Substitutions in an antibody Fv modelled against Shigella flexneri RfbJ

The target was the protein RfbJ from Shigella flexneri, and the sequence used may represent only one domain of it.

Target sequence: MYHSFNIAVIIPCYNEQKAIAKVINDFKTNIPTASIYVFDNNSTDSTAQVAEDAGATVHSVPLKGKGNVVRRMFSDVDADIYLMVDGDDTYDASSAPEMINHLIKNQLDMVVGCRQENGDQNTYRKGHR

Starting Fv: VH: QVQLQESGPGLVKPSETLSLTCTVSGFSIRNRHWHWVRQAPGKGLEWLGVIYNSVLTEYNTPFTSRLTISVDTSKNQFSLKLSSVTAADTAVYYCARTRNAALDHWGQGTLVTVSS VL: EIVLTQSPDFQSVTPKEKVTITCRASQSVDYSLHWYQQKPDQSPKLLIKHTDDLESGIPSRFSGSGSGTDFTLTINSLEAEDAATYYCQQNESLPWTFGQGTKLEIK

Backbone model:
């Protein structure tokens, strides 16, 4: 059961002030035991403040690219399971619990969420520790 | 490395509130799950409850009306309060941390005796 | 509530022998079954998580197996320091529950 694991929701974000609060609140509702982190890629709008006000822990990641976020999340965030999702409100947070339980049964140490719209960037990233 | 240490009064009078604190060293208390477990003298282990990520609590059924678990992140501590105690609450109380869904670190335990 | 029943409650054992302790759940806990060792006057110590995953620093003579409702802890050549009480614990569902314990003593 995923509730027994410490789950971190990792939201890499650049200039998403309009969407980020809803994404955070959707994950708080669907995975209430998770910790939510926004990795702000040097946004020029109010993204960081909006994320903090919605209850996420905000980390600054000045270098662009998902690889830089992945390195920083393992360095800065201690969790059992990492779920990385985009901050643009295209991911269905209500599907997250079932996906996490499936990955736990397959003994995965990391979960990478993808956009439902597809493409290589929407592929789940598996990790092992 | 990670160390957990229970502290609080070892003697509590019946009907009063048992209050314990777990101090966490070598690791941040934030964004983890923290548990209380007790063991009556000569008996087995009994799970009392958990606090998830400093916010959400779940308590074992017999304790839902008497047990409060809370976190003080500024002191890197979490606490247990058990109200209306009786002699049946005499036990060694352990704090513990979850990692990979198991209790990987335990405090040394503190005996609390409920007696007049 | 999921009840965990261990067998035996007590066993007197000879060093270097193989010891098997069982844990039976009242309903399926899948693989969410963990084993702890408690020596006299000490805190419990995690041995095995998720049925068969040996915790770092635990001797390889300890192993776990099973699934669903039936689980086994095995000590493959008992040493004197293994005299302790052993507990299984499930967290597939709330509340978290422990078995009643199995006490091992050295003959």

The site was built mostly from loop residues, including M1, F5, N6, P32 to A34, D78 to D80 and Q107. Helices supplied H3, S4, I104 and K105, and strands supplied S35, Y37 and R125.

Binder residues are labelled VH or VL, and residues without a chain label belong to the target. Numbering is sequential along each chain. Each mutant was compared with the parent, meaning the best design up to that point. All structures and binding effects came from calculation, with no experimental measurement.

1. VH H33F replaced a CDR-H1 histidine that lay against target N6. The substitution was predicted to diminish binding severely, and the parent was kept. No reliable pose emerged, so new contacts could not be assigned. Phenylalanine may have failed to replace histidine because its ring is larger and lacks polar nitrogens.

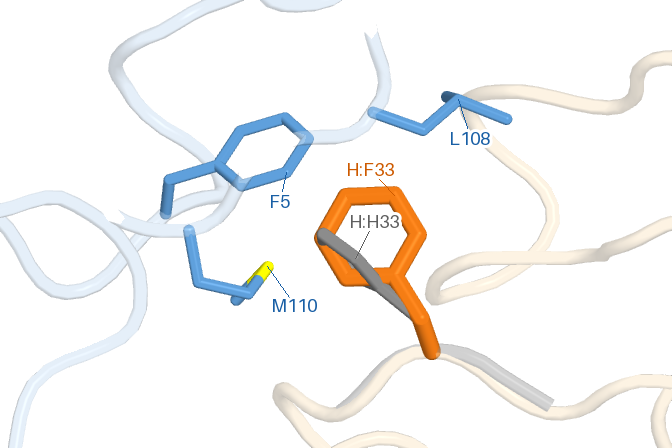
VH H33F near target F5, L108 and M110, with the old binder overlaid on the new pose, the old side chain gray, the new one orange and target residues blue. The close-ups each come from a single predicted structure, whose polar contacts are dashed; the description keeps to bonds found in a majority of the models.

2. VL Y31F and VL E92F were made together. The CDR-L1 tyrosine had no consistent target contact, and the CDR-L3 glutamate only grazed M1. The pair was predicted to be neutral and was not retained. VL F31 met Q107 and VL F92 rested on M1, but polar contacts shifted elsewhere, and the loss of the VH R32 salt bridge to D80 may have offset the added packing.

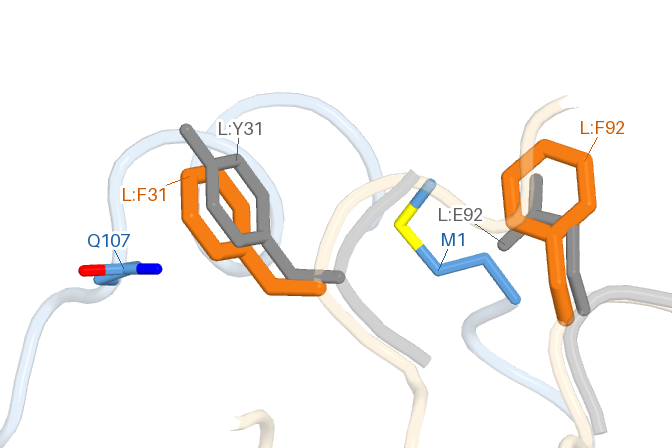
VL Y31F and VL E92F with target M1 and Q107.

3. VH H33T put a short, branched side chain in place of the histidine against N6. The calculation strongly disfavored this mutant. Its pose was too uncertain to interpret, but the result suggested that a small polar group could not stand in for the imidazole ring.

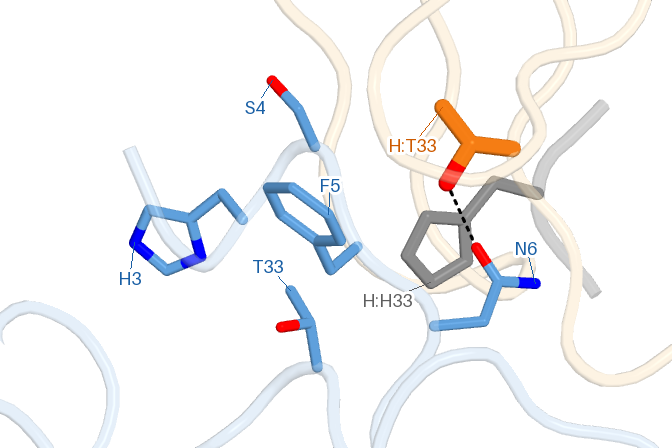
VH H33T with target H3, S4, F5, N6 and T33.

4. VH Y52F removed the hydroxyl from a CDR-H2 tyrosine touching T33, while VH A101G removed a CDR-H3 methyl group touching S4 and F5. This mutant underperformed in silico. VH F52 contacted target H3 and T33, but the glycine only skimmed the surface, and VL D30 lost its salt bridge to K105. This comparison alone could not assign the cost to either substitution.

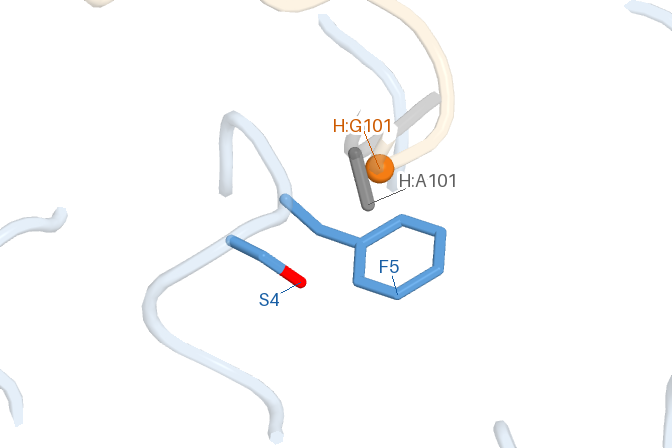
VH A101G with target S4 and F5.

5. VH H33R exchanged the histidine beside N6 for a long, positively charged residue. It was predicted to be harmful, though less so than phenylalanine or threonine. Again there was no dependable pose. Aromatic, small polar and charged replacements had all fallen short, pointing to a need for histidine's particular shape and hydrogen-bonding pattern.

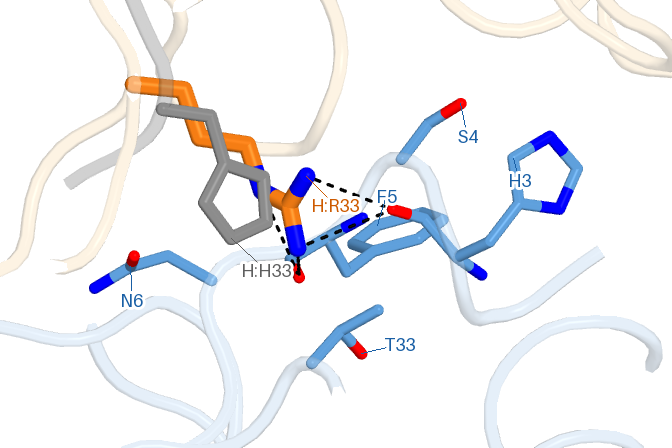
VH H33R with target H3, S4, F5, N6 and T33.

6. VL E92V changed only the glutamate that brushed M1. The substitution was predicted to be harmless but offered no gain, so the parent stayed. The valine formed a backbone-to-backbone hydrogen bond with M1, while VH R32 lost its salt bridge to D80. The side chain at this position appeared to matter little.

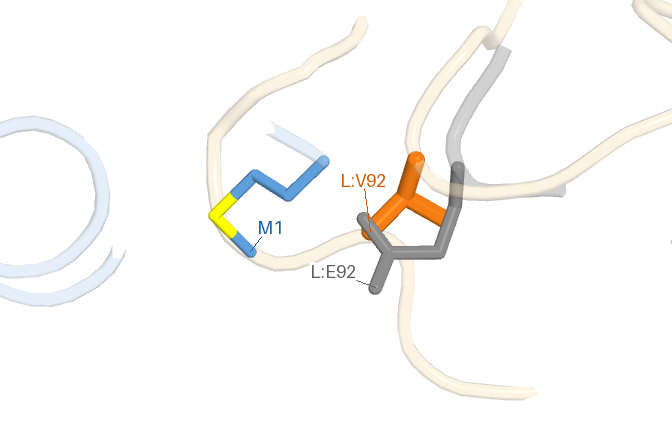
VL E92V with target M1.

7. VH N53L replaced a CDR-H2 asparagine that hydrogen-bonded to S35 and the backbone of T33. It was predicted to be deleterious. Leucine settled against T33, A34 and S35, and the VH R32 salt bridge to D78 disappeared. Leucine is close to asparagine in size but has no amide, so its packing probably failed to repay the lost hydrogen bonds.

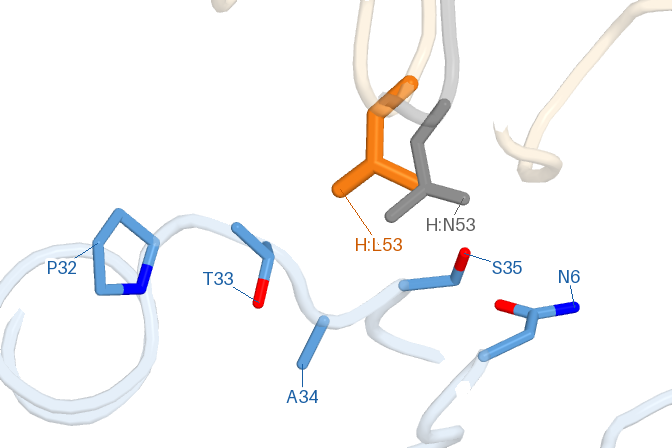
VH N53L with target N6, P32, T33, A34 and S35.

8. VH A101G, on its own, trimmed the alanine lying against S4 and F5. The change was predicted to be neutral and was not carried forward. Glycine made only faint contact with S4, F5 and D80. The methyl group thus seemed dispensable, and the cost in mutant 4 probably came from VH Y52F or from the combination.

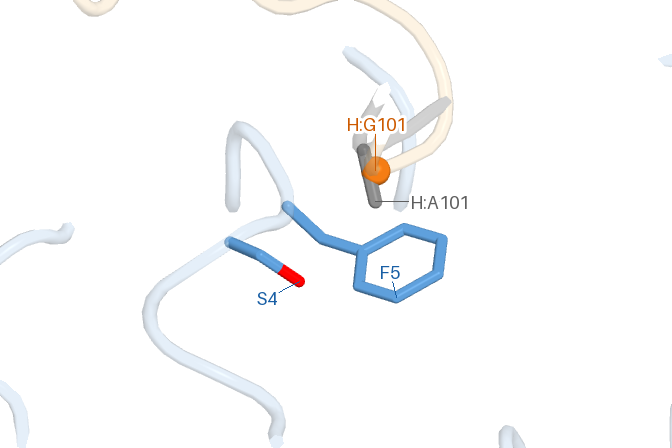
VH A101G with target S4 and F5.

9. VH N100A shortened a CDR-H3 residue that hydrogen-bonded to D80 through its own backbone. The substitution was predicted to diminish binding. Alanine kept that bond, so the direct contact did not explain the result. VH R32 lost its salt bridge to D80 and VH N53 its bond to T33, hinting that the asparagine helped position the surrounding loops.

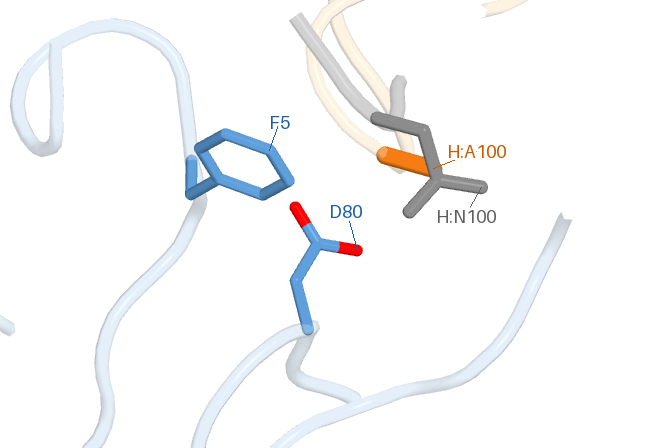
VH N100A with target F5 and D80.

10. VH N53I placed a branched hydrocarbon where asparagine had bonded to T33 and S35. It was disfavored by the calculation. Isoleucine touched only S35, and VH N31 lost its hydrogen bonds to S35 and Y37. Together with the leucine result, this suggested that the region around target S35 needed a polar partner.

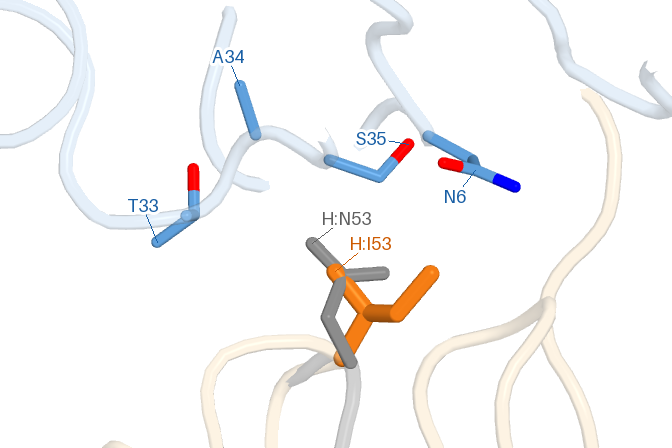
VH N53I with target N6, T33, A34 and S35.

11. VL W96S removed a large CDR-L3 ring that rested on S4. This was predicted to leave binding about unchanged, and the parent remained. Serine had no lasting target contact, while VH H33 gained a hydrogen bond to the F5 backbone. Either the tryptophan contributed little or nearby adjustments compensated for its loss.

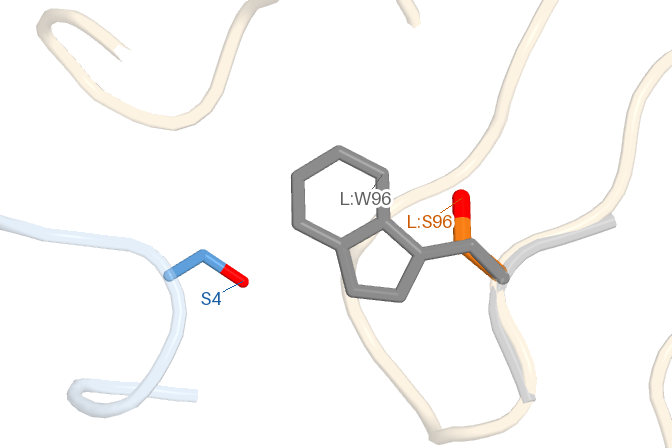
VL W96S with target S4.

12. VH T98N and VL N91S altered two residues facing S4. The CDR-H3 threonine scarcely reached it, whereas the CDR-L3 asparagine lay against it and hydrogen-bonded to it through the binder backbone. The pair was predicted to boost binding, and this mutant became the parent. VH N98 bonded to the S4 backbone as VL S91 largely withdrew, and VH H33 gained bonds to the backbone of target H3 and F5. Better pairing with this stretch of main chain was the likely benefit, although neither substitution was tested alone.

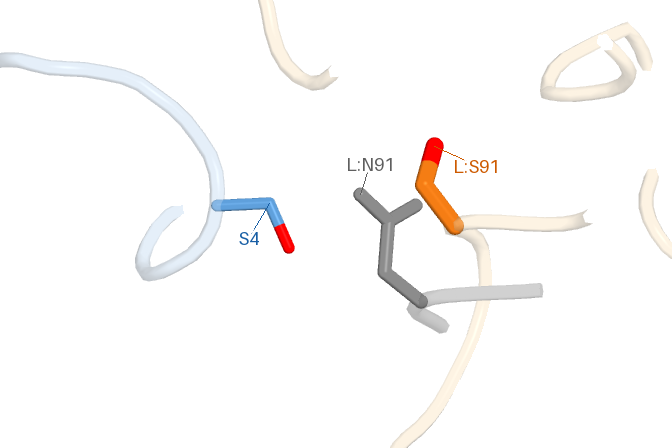
VL N91S with target S4.

13. VL S32L enlarged a CDR-L1 serine that had no stable contact with the target. The mutant outperformed its parent in silico and was carried forward. Leucine reached F5, and neighbouring VL Y31 now lay against I104 and hydrogen-bonded to its backbone. The nonpolar side chain probably helped bury the F5 ring, alongside VH A101 and VL H50.

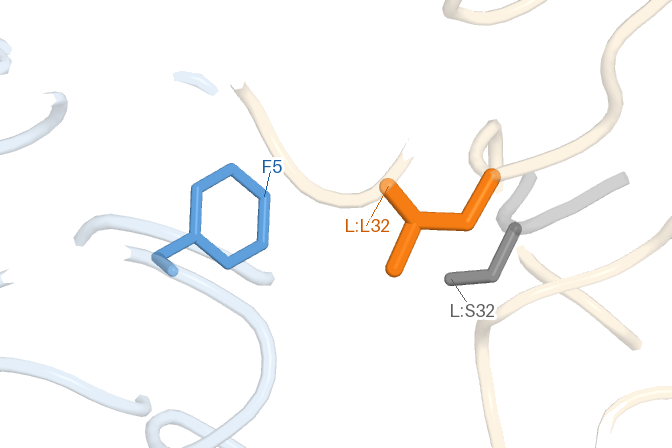
VL S32L with target F5.

14. VL D30I replaced a CDR-L1 aspartate that formed a salt bridge with K105. It was predicted to be slightly beneficial and was incorporated into the parent. Isoleucine packed against K105 instead. Lysine has a long hydrocarbon stem, and exposed salt bridges often contribute little, so nonpolar contact may have served marginally better. A close approach between the like charges of VH R99 and target K126 also disappeared.

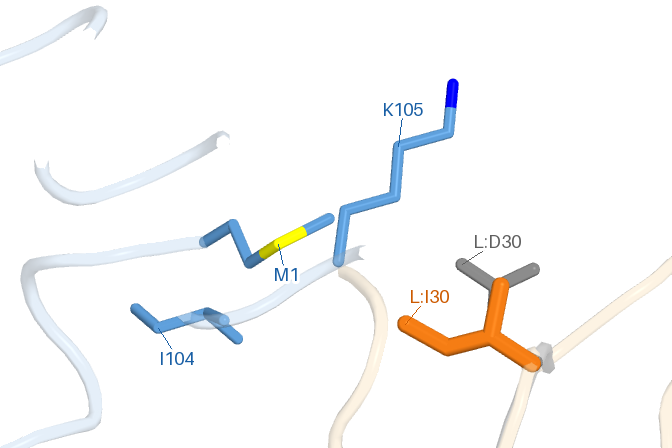
VL D30I with target M1, I104 and K105.

15. VL W96R changed the tryptophan, which by now only grazed S4. The calculation neither favored nor disfavored it, and it was not adopted. Arginine hydrogen-bonded to S4, but VH H33 lost its bonds to the backbone of target H3 and F5. Gains and losses may have cancelled, and as with serine, the position seemed tolerant.

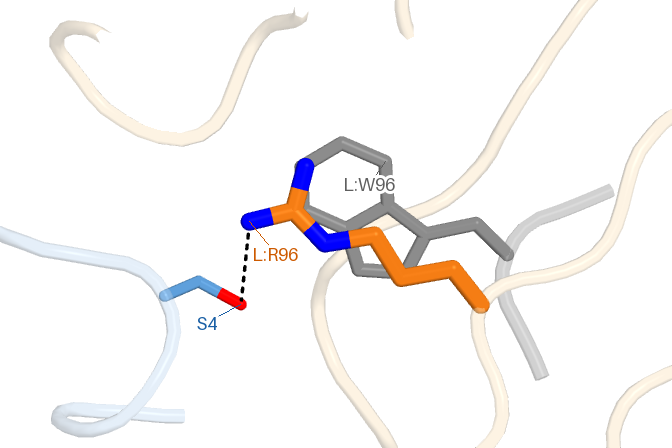
VL W96R with target S4.

16. VH R32Y was combined with VL I30W. The CDR-H1 arginine had touched N6 and formed salt bridges with D78 and D80, and the isoleucine had rested on K105. The pair was predicted to be neutral, leaving the parent in place. Tyrosine kept the N6 contact and both packed against and hydrogen-bonded to D78, while tryptophan spanned M1 and K105. These contacts may have made up for the salt bridges, but the separate effects were unresolved.

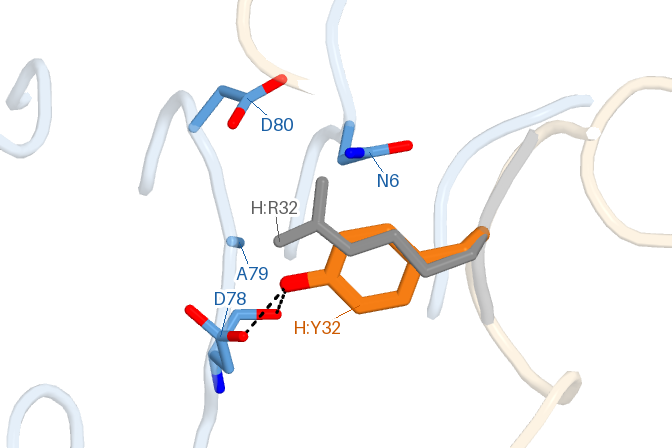
VH R32Y with target N6, D78, A79 and D80.

17. VH H33Q was paired with VH A101L. The histidine had touched N6 and bonded to the backbone of target H3 and F5, and the alanine had sat against S4 and F5. This mutant was predicted to be highly deleterious and gave no trustworthy pose. Loss of the histidine was a plausible cause, given the earlier single substitutions, though crowding by leucine could also have contributed.

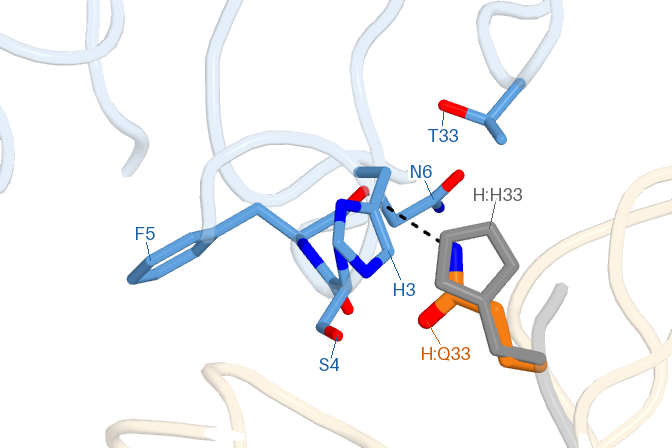
VH H33Q with target H3, S4, F5, N6 and T33.

The best design overall was mutant 14, which carried VH T98N, VL N91S, VL S32L and VL D30I. It far outperformed the starting Fv in silico, and its interface was modelled with confidence.

Final Fv: VH: QVQLQESGPGLVKPSETLSLTCTVSGFSIRNRHWHWVRQAPGKGLEWLGVIYNSVLTEYNTPFTSRLTISVDTSKNQFSLKLSSVTAADTAVYYCARNRNAALDHWGQGTLVTVSS VL: EIVLTQSPDFQSVTPKEKVTITCRASQSVIYLLHWYQQKPDQSPKLLIKHTDDLESGIPSRFSGSGSGTDFTLTINSLEAEDAATYYCQQSESLPWTFGQGTKLEIK

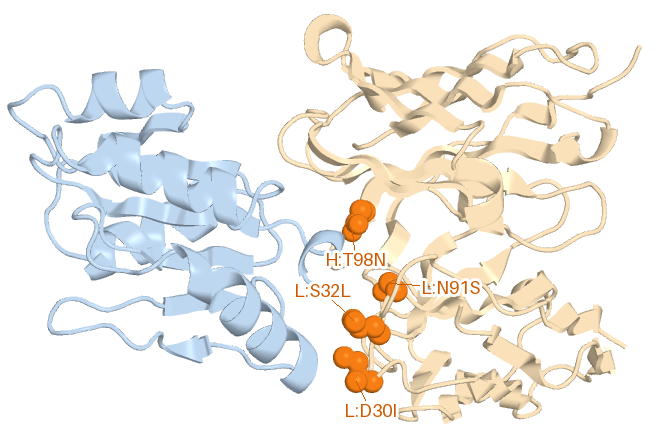
The whole final complex, with the target pale blue, the binder pale orange and side chains that differ from the start shown as orange spheres.

The predictions favored a binder that offered hydrogen bonds to the target backbone from H3 to F5. This meant histidine at VH 33, together with asparagine at VH 98, which was tested only alongside serine at VL 91. They also favored asparagine at VH 53, facing T33 and S35, and at VH 100, beside D80. On the VL side, nonpolar contacts were preferred, with leucine at VL 32 against F5 and, more weakly, isoleucine at VL 30 against K105. VH N31 and VH R32 completed the modelled polar interface with N6, S35, Y37, D78 and D80, although the arginine's charge was not shown to be essential.

The changes to avoid, by these predictions, were replacing VH H33 above all, making VH 53 hydrophobic, and cutting VH N100 back to alanine. Keeping tyrosine at VH 52 and a small residue at VH 101 was the cautious choice, on less direct evidence. VL 92 and VL 96 accepted quite different side chains with little computed effect.